Engineer: Which surface does the binder cover on this putative secreted protein from Marinomonas?

Analyst: Its two helices lie across several target helices and adjoining loops, a mix of aromatic, aliphatic and charged side chains. All structures and outcomes here are computed, not measured.

Engineer: The target sequence is MLKKIPLTSCEKIWERFKSSDEANEIVDLSSEPSVIINSLLEAGLYQDLVHFYCHALPMRETIWWCVCSIELRQDVLTKAELSLFDVCKDWVREPQEPKRRYIEKQMQQLKNESFVRWLAQGVVWNGSGSIAEISLPVVMPAEFLYSKAIAGAINTAAVLPEWKGRDKFYKQAFASAFDIAQGGKGIIN

The starting binder, 67 residues long, is MDELIDELYEFFESLMKKLLKAYIKQLKKEGKGLSDDGIKDFKEFLKFLRRFLKDAKEIFEELRKKL

Modelled complex:
């Protein structure tokens, strides 16, 4: 049983996202999470597996996994992306509302093509505070909206700047996710 | 709000263009016609993009429920 996904079956997790038809044909939702993880991995259904982890792990662990995954691409980040990434990393280590709102402001200064901006979107949508402007009535994000943002970040990081390196990225990211699910730090090296 | 949804639409559209440009750049760099492996790789890329569009649609649907 995975320490951070302590469920005996996966029906509740599977309800949280829209899986592919291929994933639906091969999974047995009565199985524990580790069985589903292995089924998706063996079938090469990596986008489904990213969503599974993002919707199965607790919020901080999901965002931390994204941090670990983006570190695999740290060499391709611009100075602006690194700055935002560092603030997001600080937030996940010590969540505070002023940091969340600072990240929200800083992410607007990035170009729209950045997977670091998707990470920041996940932090903003984590569920601890309003996604409306401060002067407006509170609007809380839908449950698991952060999971979808983080899945976007990881899937984007897997294929940018090059499509060709995606399998190596996914293998390293999934090793990190499994370590986190077992209660580890997600640092494979 | 409408402004948040518009920003996310522009963000998603820009990201999709970047993914397509990256794939086209890779094809030009390799300079090869489509072999059986090349055709298989292209189909995998299209499948990836289709799923990416589906994921984006889901995010918009969840946001619209809050508005």
């Amino acid at each position: 049983m995975l320490k951070k996904i302590p469920l005996t079956s996966c029906e509740k997790i599977w309800e949280r996202f829209k899986s592919s038809d291929e994933a639906n044909e091969i999974v047995d939702l009565s199985s524990e999470p580790s069985v589903i993880i292995n089924s998706l991995l063996e079938a090469g259904l990596y986008q489904d597996l990213v969503h599974f982890y993002c919707h199965a792990l607790p919020m901080r662990e999901t965002i931390w996994w994204c941090v670990c995954s983006i570190e695999l691409r740290q060499d391709v980040l611009t100075k602006a992306e690194l700055s935002l990434f560092d603030v997001c990393k600080d937030w996940v280590r010590e969540p505070q509302e002023p940091k969340r709102r600072y990240i929200e402001k800083q992410m607007q200064q990035l170009k729209n093509e950045s997977f670091v901006r998707w990470l920041a979107q996940g932090v903003v949508w984590n569920g601890s505070g309003s996604i409306a402007e401060i002067s407006l009535p509170v609007v809380m994000p839908a449950e698991f909206l952060y999971s979808k943002a983080i899945a976007g970040a990881i899937n984007t990081a897997a294929v940018l700047p090059e499509w060709k390196g995606r399998d190596k990225f996914y293998k390293q990211a999934f090793a990190s996710a499994f370590d986190i699910a077992q209660g580890g730090k997600g640092i494979i090296n | 709000m409408d402004e948040l949804i518009d920003e996310l639409y522009e963000f998603f559209e820009s990201l999709m263009k970047k993914l397509l440009k990256a794939y086209i750049k890779q094809l030009k760099k390799e300079g090869k016609g489509l072999s059986d492996d090349g055709i298989k790789d292209f189909k995998e890329f299209l499948k990836f993009l289709r799923r990416f569009l589906k994921d984006a649609k889901e995010i918009f649907e969840e946001l619209r429920k809050k508005l």

What happens to binding with phenylalanine 11 to isoleucine, lysine 18 to leucine and glutamate 58 to lysine?

Analyst: It is predicted to deteriorate, so the starting design remains the current lead. On helix 1, Ile11 and Leu18 keep their predecessors' partners. On helix 2, Lys58 forfeits a salt bridge with the target's Lys148 and puts like charges together, a plausible cause. The binder's Ile59 also loses the target's Trp118.

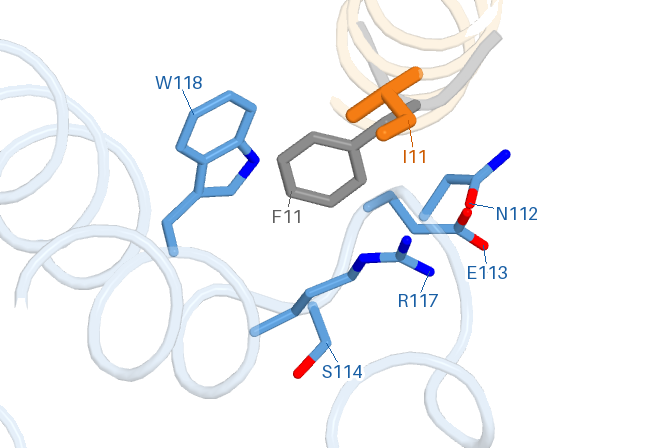
Phenylalanine 11 to isoleucine near target Asn112, Arg117 and Trp118, with the old side chain gray, the new orange and target residues blue. Throughout, dashed lines are the polar contacts of just the one model drawn; the text counts only contacts that most of the models share.

Engineer: Take serine 14 to arginine with glutamate 62 to isoleucine. True or false: this design and the current lead bind about equally?

Analyst: False; it is predicted to bind better and becomes the current lead. On helix 1, Ser14 hardly reached the target, whereas Arg14 forms a salt bridge with its Glu113. On helix 2, Ile62 trades the target's Ala142 for Leu145 and keeps Lys148, suggesting a greasy side chain suits that spot. Either replacement could be responsible.

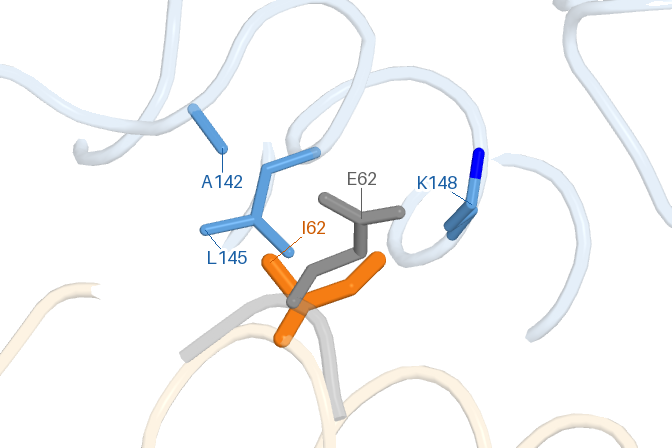
Glutamate 62 to isoleucine beside target Ala142, Leu145 and Lys148.

Engineer: Is phenylalanine 48 to tryptophan with lysine 66 to glutamine worth pursuing?

Analyst: Yes, modelled binding improves, and both are carried forward. On helix 2, Trp48 keeps the phenylalanine's packing against the target's Gln47, Asn155, Val159 and Trp163, and adds a hydrogen bond to Tyr170. Gln66 supplements the lysine's contact with target Ala142 by touching Pro141 and hydrogen bonding to the backbone of Met140 and Ala142. Both add polar links, so the credit can't be assigned.

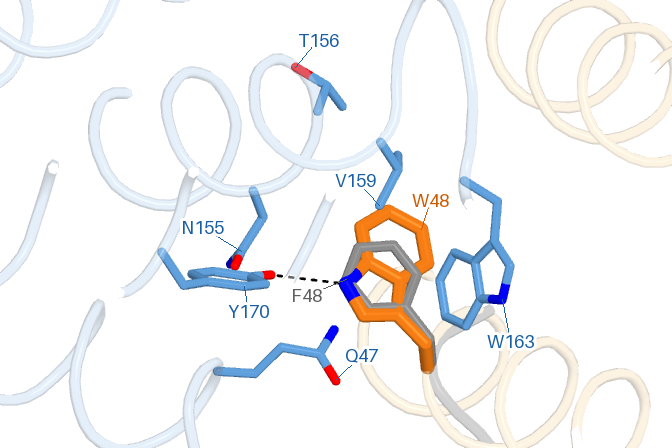
Phenylalanine 48 to tryptophan among target Gln47, Val159, Trp163 and Tyr170.

Engineer: What happens to affinity with leucine 19 to isoleucine and lysine 29 to arginine?

Analyst: Predicted affinity rises, making this the current lead. Both sit on helix 1. Leu19 touched the target's Leu160, while Ile19 also reaches Val159. Arg29 forms a salt bridge with the target's Glu162, which the lysine only grazed. Each keeps its chemical character and may simply fit better.

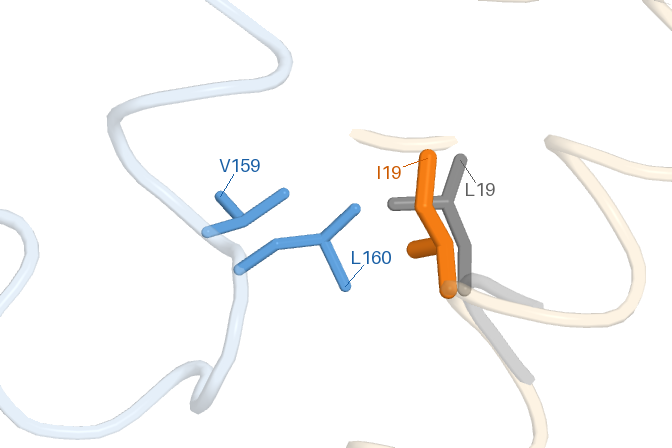
Leucine 19 to isoleucine beside target Val159 and Leu160.

Engineer: Does alanine 22 to threonine with leucine 63 to valine weaken or strengthen binding?

Analyst: Neither, by prediction, so the current lead stays. On helix 1, Thr22 rests against the target's Leu160 and Glu162, where alanine made little contact. On helix 2, Val63 keeps target Trp125 and adds Leu145. The binder's Glu61 loses a salt bridge with the target's Lys18, possibly offsetting those gains.

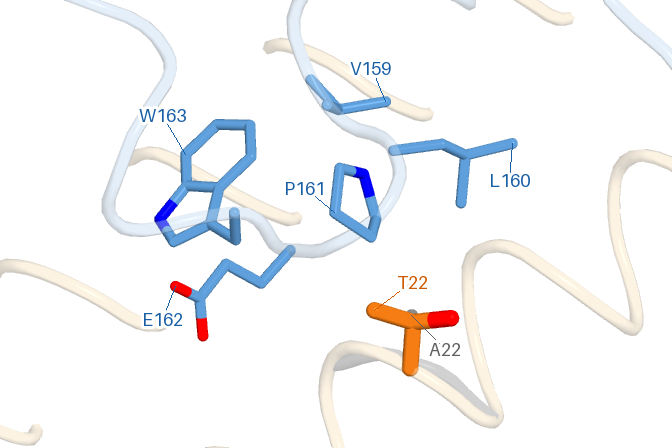
Alanine 22 to threonine near target Leu160, Pro161 and Glu162.

Engineer: How does binding respond to aspartate 41 to glutamine and leucine 63 to isoleucine?

Analyst: It is expected to deteriorate, and neither is kept. On helix 2, Asp41 had a hydrogen bond to the target's Trp163 and a salt bridge with Arg166; neutral Gln41 merely leans on Trp163. Ile63 touches target Trp125 as leucine did, so the lost carboxylate is the likelier cause.

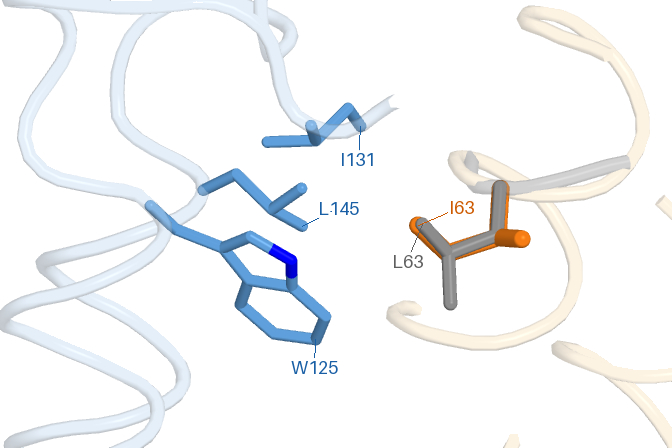
Leucine 63 to isoleucine near target Trp125, Ile131 and Leu145.

Engineer: Suppose I claim that glutamate 3 to leucine with glutamine 26 to glutamate leaves binding about equal. True or false?

Analyst: True in the predictions, and the current lead stands. On helix 1, neither residue at position 3 has a lasting target contact. Glu26 retains the glutamine's hydrogen bonds to the backbone of target Trp163 and Lys164. Its negative charge lies near the target's Glu162, apparently at little cost.

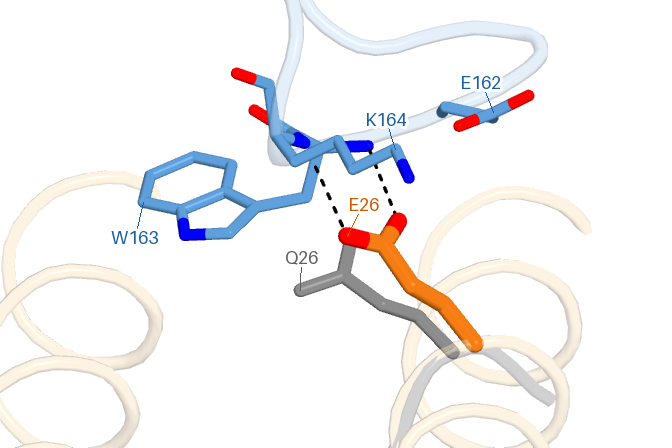
Glutamine 26 to glutamate beside target Glu162, Trp163 and Lys164.

Engineer: Is there anything to gain from phenylalanine 45 to methionine with isoleucine 62 to phenylalanine?

Analyst: No, computed binding is worse, so both are dropped. On helix 2, Met45 still meets the target's Trp163, and Phe62 still meets Leu145 and Lys148. Unchanged partners don't explain the decline, though side-chain shape may matter at either site.

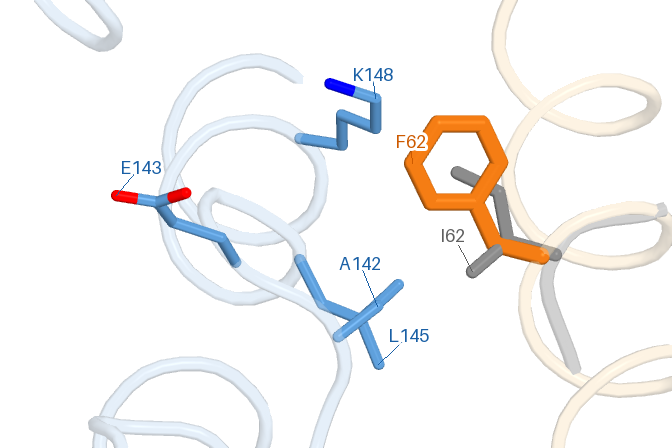
Isoleucine 62 to phenylalanine beside target Leu145 and Lys148.

Engineer: Where does affinity go with glutamate 7 to serine and arginine 14 to lysine?

Analyst: It is predicted to hold steady, leaving the current lead in place. On helix 1, Ser7 gives up the glutamate's salt bridge with the target's Arg117. Lys14 stays against target Glu113 without the arginine's unfavorable closeness to Arg117. The effects may cancel, or both may be small.

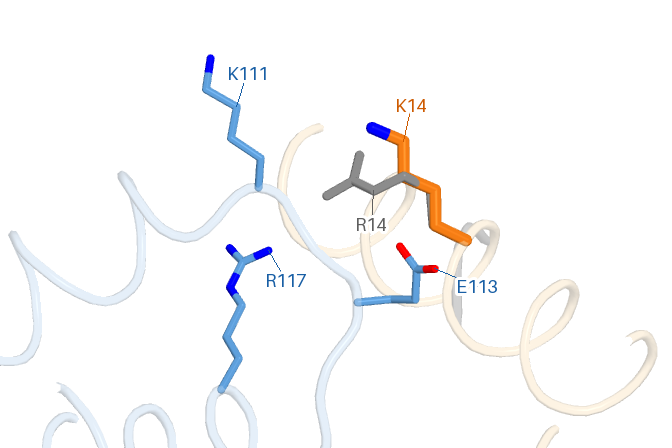
Arginine 14 to lysine near target Glu113 and Arg117.

Engineer: Does lysine 18 to glutamine with aspartate 55 to threonine strengthen or weaken binding?

Analyst: It weakens modelled binding, and neither is adopted. On helix 1, Gln18 keeps the target's Glu113 and Leu160 but loses the lysine's hydrogen bond to the Glu113 backbone. On helix 2, Thr55 preserves the aspartate's hydrogen bond to target His51 and adds packing on Lys148. The lost bond or either lost charge could outweigh the new contacts here and nearby.

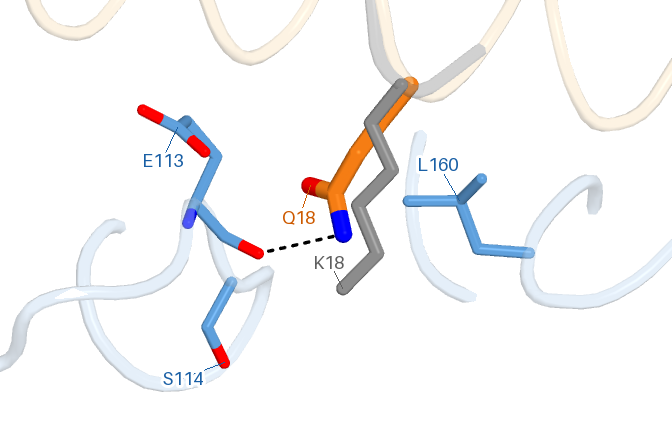
Lysine 18 to glutamine near target Glu113, Ser114 and Leu160.

Engineer: What becomes of binding with phenylalanine 12 to leucine and arginine 14 to tyrosine?

Analyst: It probably stays level in the model, so the current lead is retained. On helix 1, Leu12 reaches the target's Trp118 better than phenylalanine did. Tyr14 keeps target Glu113 and hydrogen bonds to the Asn112 backbone. Perhaps in exchange, the binder's Leu8 and Leu15 lose target Trp125 and Glu113, respectively.

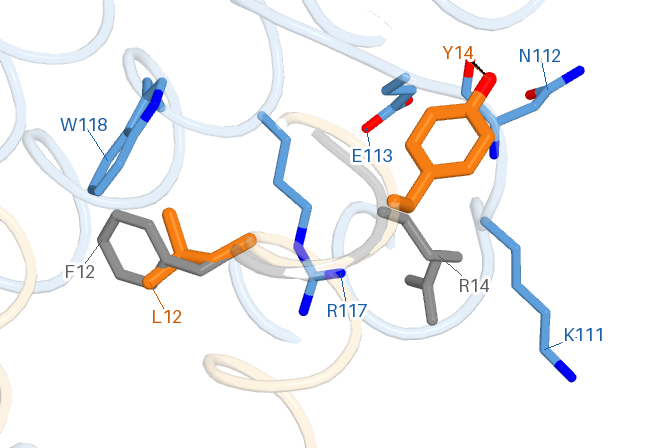
Arginine 14 to tyrosine and phenylalanine 12 to leucine near target Asn112, Glu113 and Trp118.

Engineer: True or false: glutamate 3 to serine, lysine 47 to serine and glutamine 66 to methionine together match the current lead?

Analyst: True, predicted binding is about equal, and none is carried forward. Position 3 still has no stable contact. On helix 2, Ser47 surrenders the lysine's salt bridge with the target's Glu22. Met66 exchanges the glutamine's backbone hydrogen bonds for added packing on target Ile131, so hydrophobic contact may compensate for polar links.

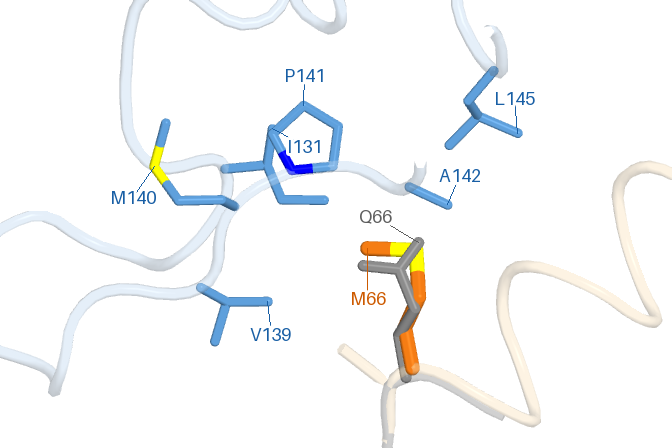
Glutamine 66 to methionine near target Ile131, Pro141 and Ala142.

Engineer: Is isoleucine 19 to tryptophan with glutamate 58 to histidine worth following up?

Analyst: No, it is expected to bind worse, and the current lead stays. Bulky Trp19 leaves the target's Val159 and Leu160 for Trp163. The binder's Leu8 and Phe11 lose target Trp125 and Trp118, respectively, suggesting helix 1 shifts. His58 keeps the glutamate's neighbors, target Lys18 and Lys148, but lacks a complementary charge.

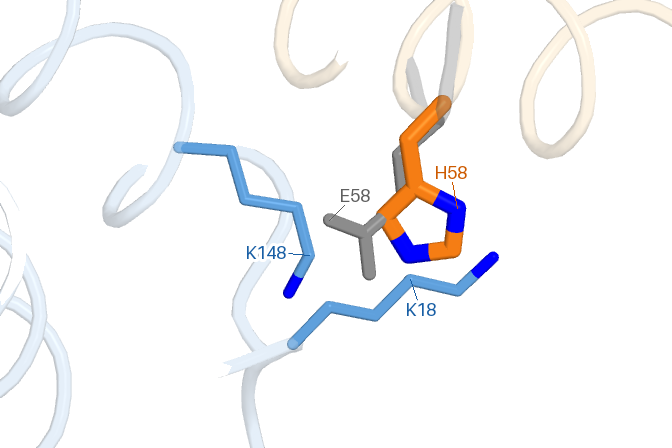
Glutamate 58 to histidine beside target Lys18 and Lys148.

Engineer: What do leucine 15 to glutamine, alanine 22 to lysine and phenylalanine 52 to methionine do to affinity?

Analyst: Computed affinity rises, and this becomes the current lead. On helix 1, Leu15 packed against the target's Glu113, Trp118 and Thr156. Gln15 stays there and hydrogen bonds to Trp118 and the Glu113 backbone, while the binder's Lys18 lets go of Glu113. Lys22 reaches target Leu160, and Met52 on helix 2 reaches Asn155, where their predecessors scarcely made contact. Satisfying polar groups may help, but no replacement is isolated.

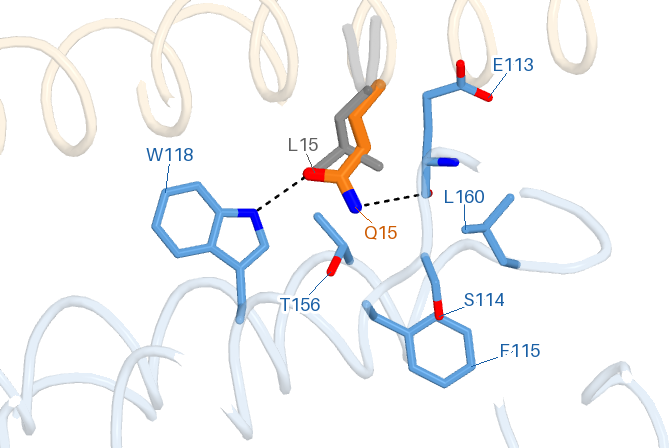
Leucine 15 to glutamine among target Glu113, Trp118 and Thr156.

Engineer: Is binding weaker or stronger with arginine 14 to glutamine and lysine 18 to leucine?

Analyst: Neither; it is predicted to be steady, so the current lead holds. Gln14 loses the arginine's salt bridge with the target's Glu113 but stays against it. Leu18 also packs there, where lysine now only brushes it. That packing may make up for the bridge.

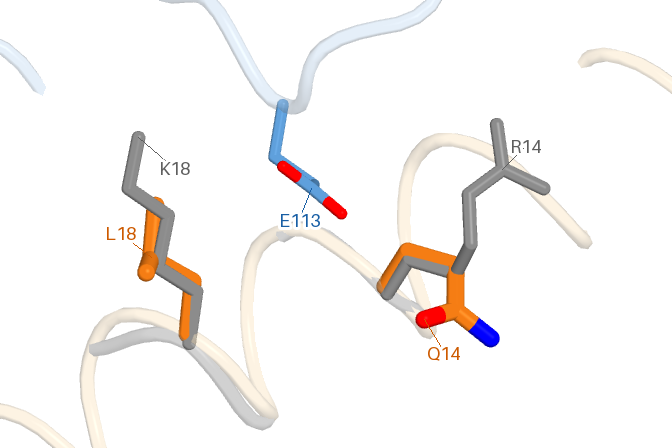
Arginine 14 to glutamine and lysine 18 to leucine beside target Glu113.

Engineer: Which design comes out best overall?

Analyst: The current lead, predicted to bind far better than the start, with a confidently modelled interface. It carries Arg14, Gln15, Ile19, Lys22, Arg29, Trp48, Met52, Ile62 and Gln66.

Its sequence is MDELIDELYEFFERQMKKILKKYIKQLKREGKGLSDDGIKDFKEFLKWLRRMLKDAKEIFEILRKQL

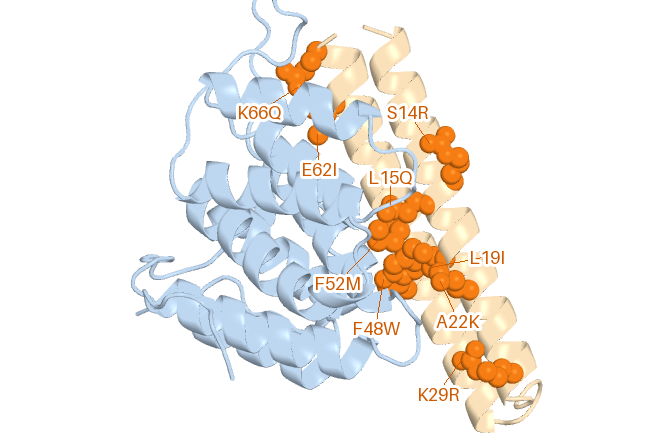
The final complex, with the target pale blue, the binder pale orange and side chains that differ from the start as orange spheres.

Engineer: So what does this target want from a binder?

Analyst: The predictions favor hydrophobic side chains over its tryptophans: binder Leu8, Phe11, Ile59 and Leu63 around Trp118 and Trp125, and Tyr23, Phe45 and Trp48 against Trp163. Compact, branched residues suit binder position 19, by target Val159 and Leu160, and position 62, by Leu145.

They also favor matched polar groups: binder Gln15 for target Trp118 and the Glu113 backbone, Asp41 for Trp163 and Arg166, Arg29 for Glu162, and Glu58 near the target's lysines. Binder positions 3, 14 and 66 look tolerant.

Because replacements come in groups, the cautions are inferences: avoid large aromatics at binder positions 19 and 62, and avoid removing the negative charge at 41 or 58.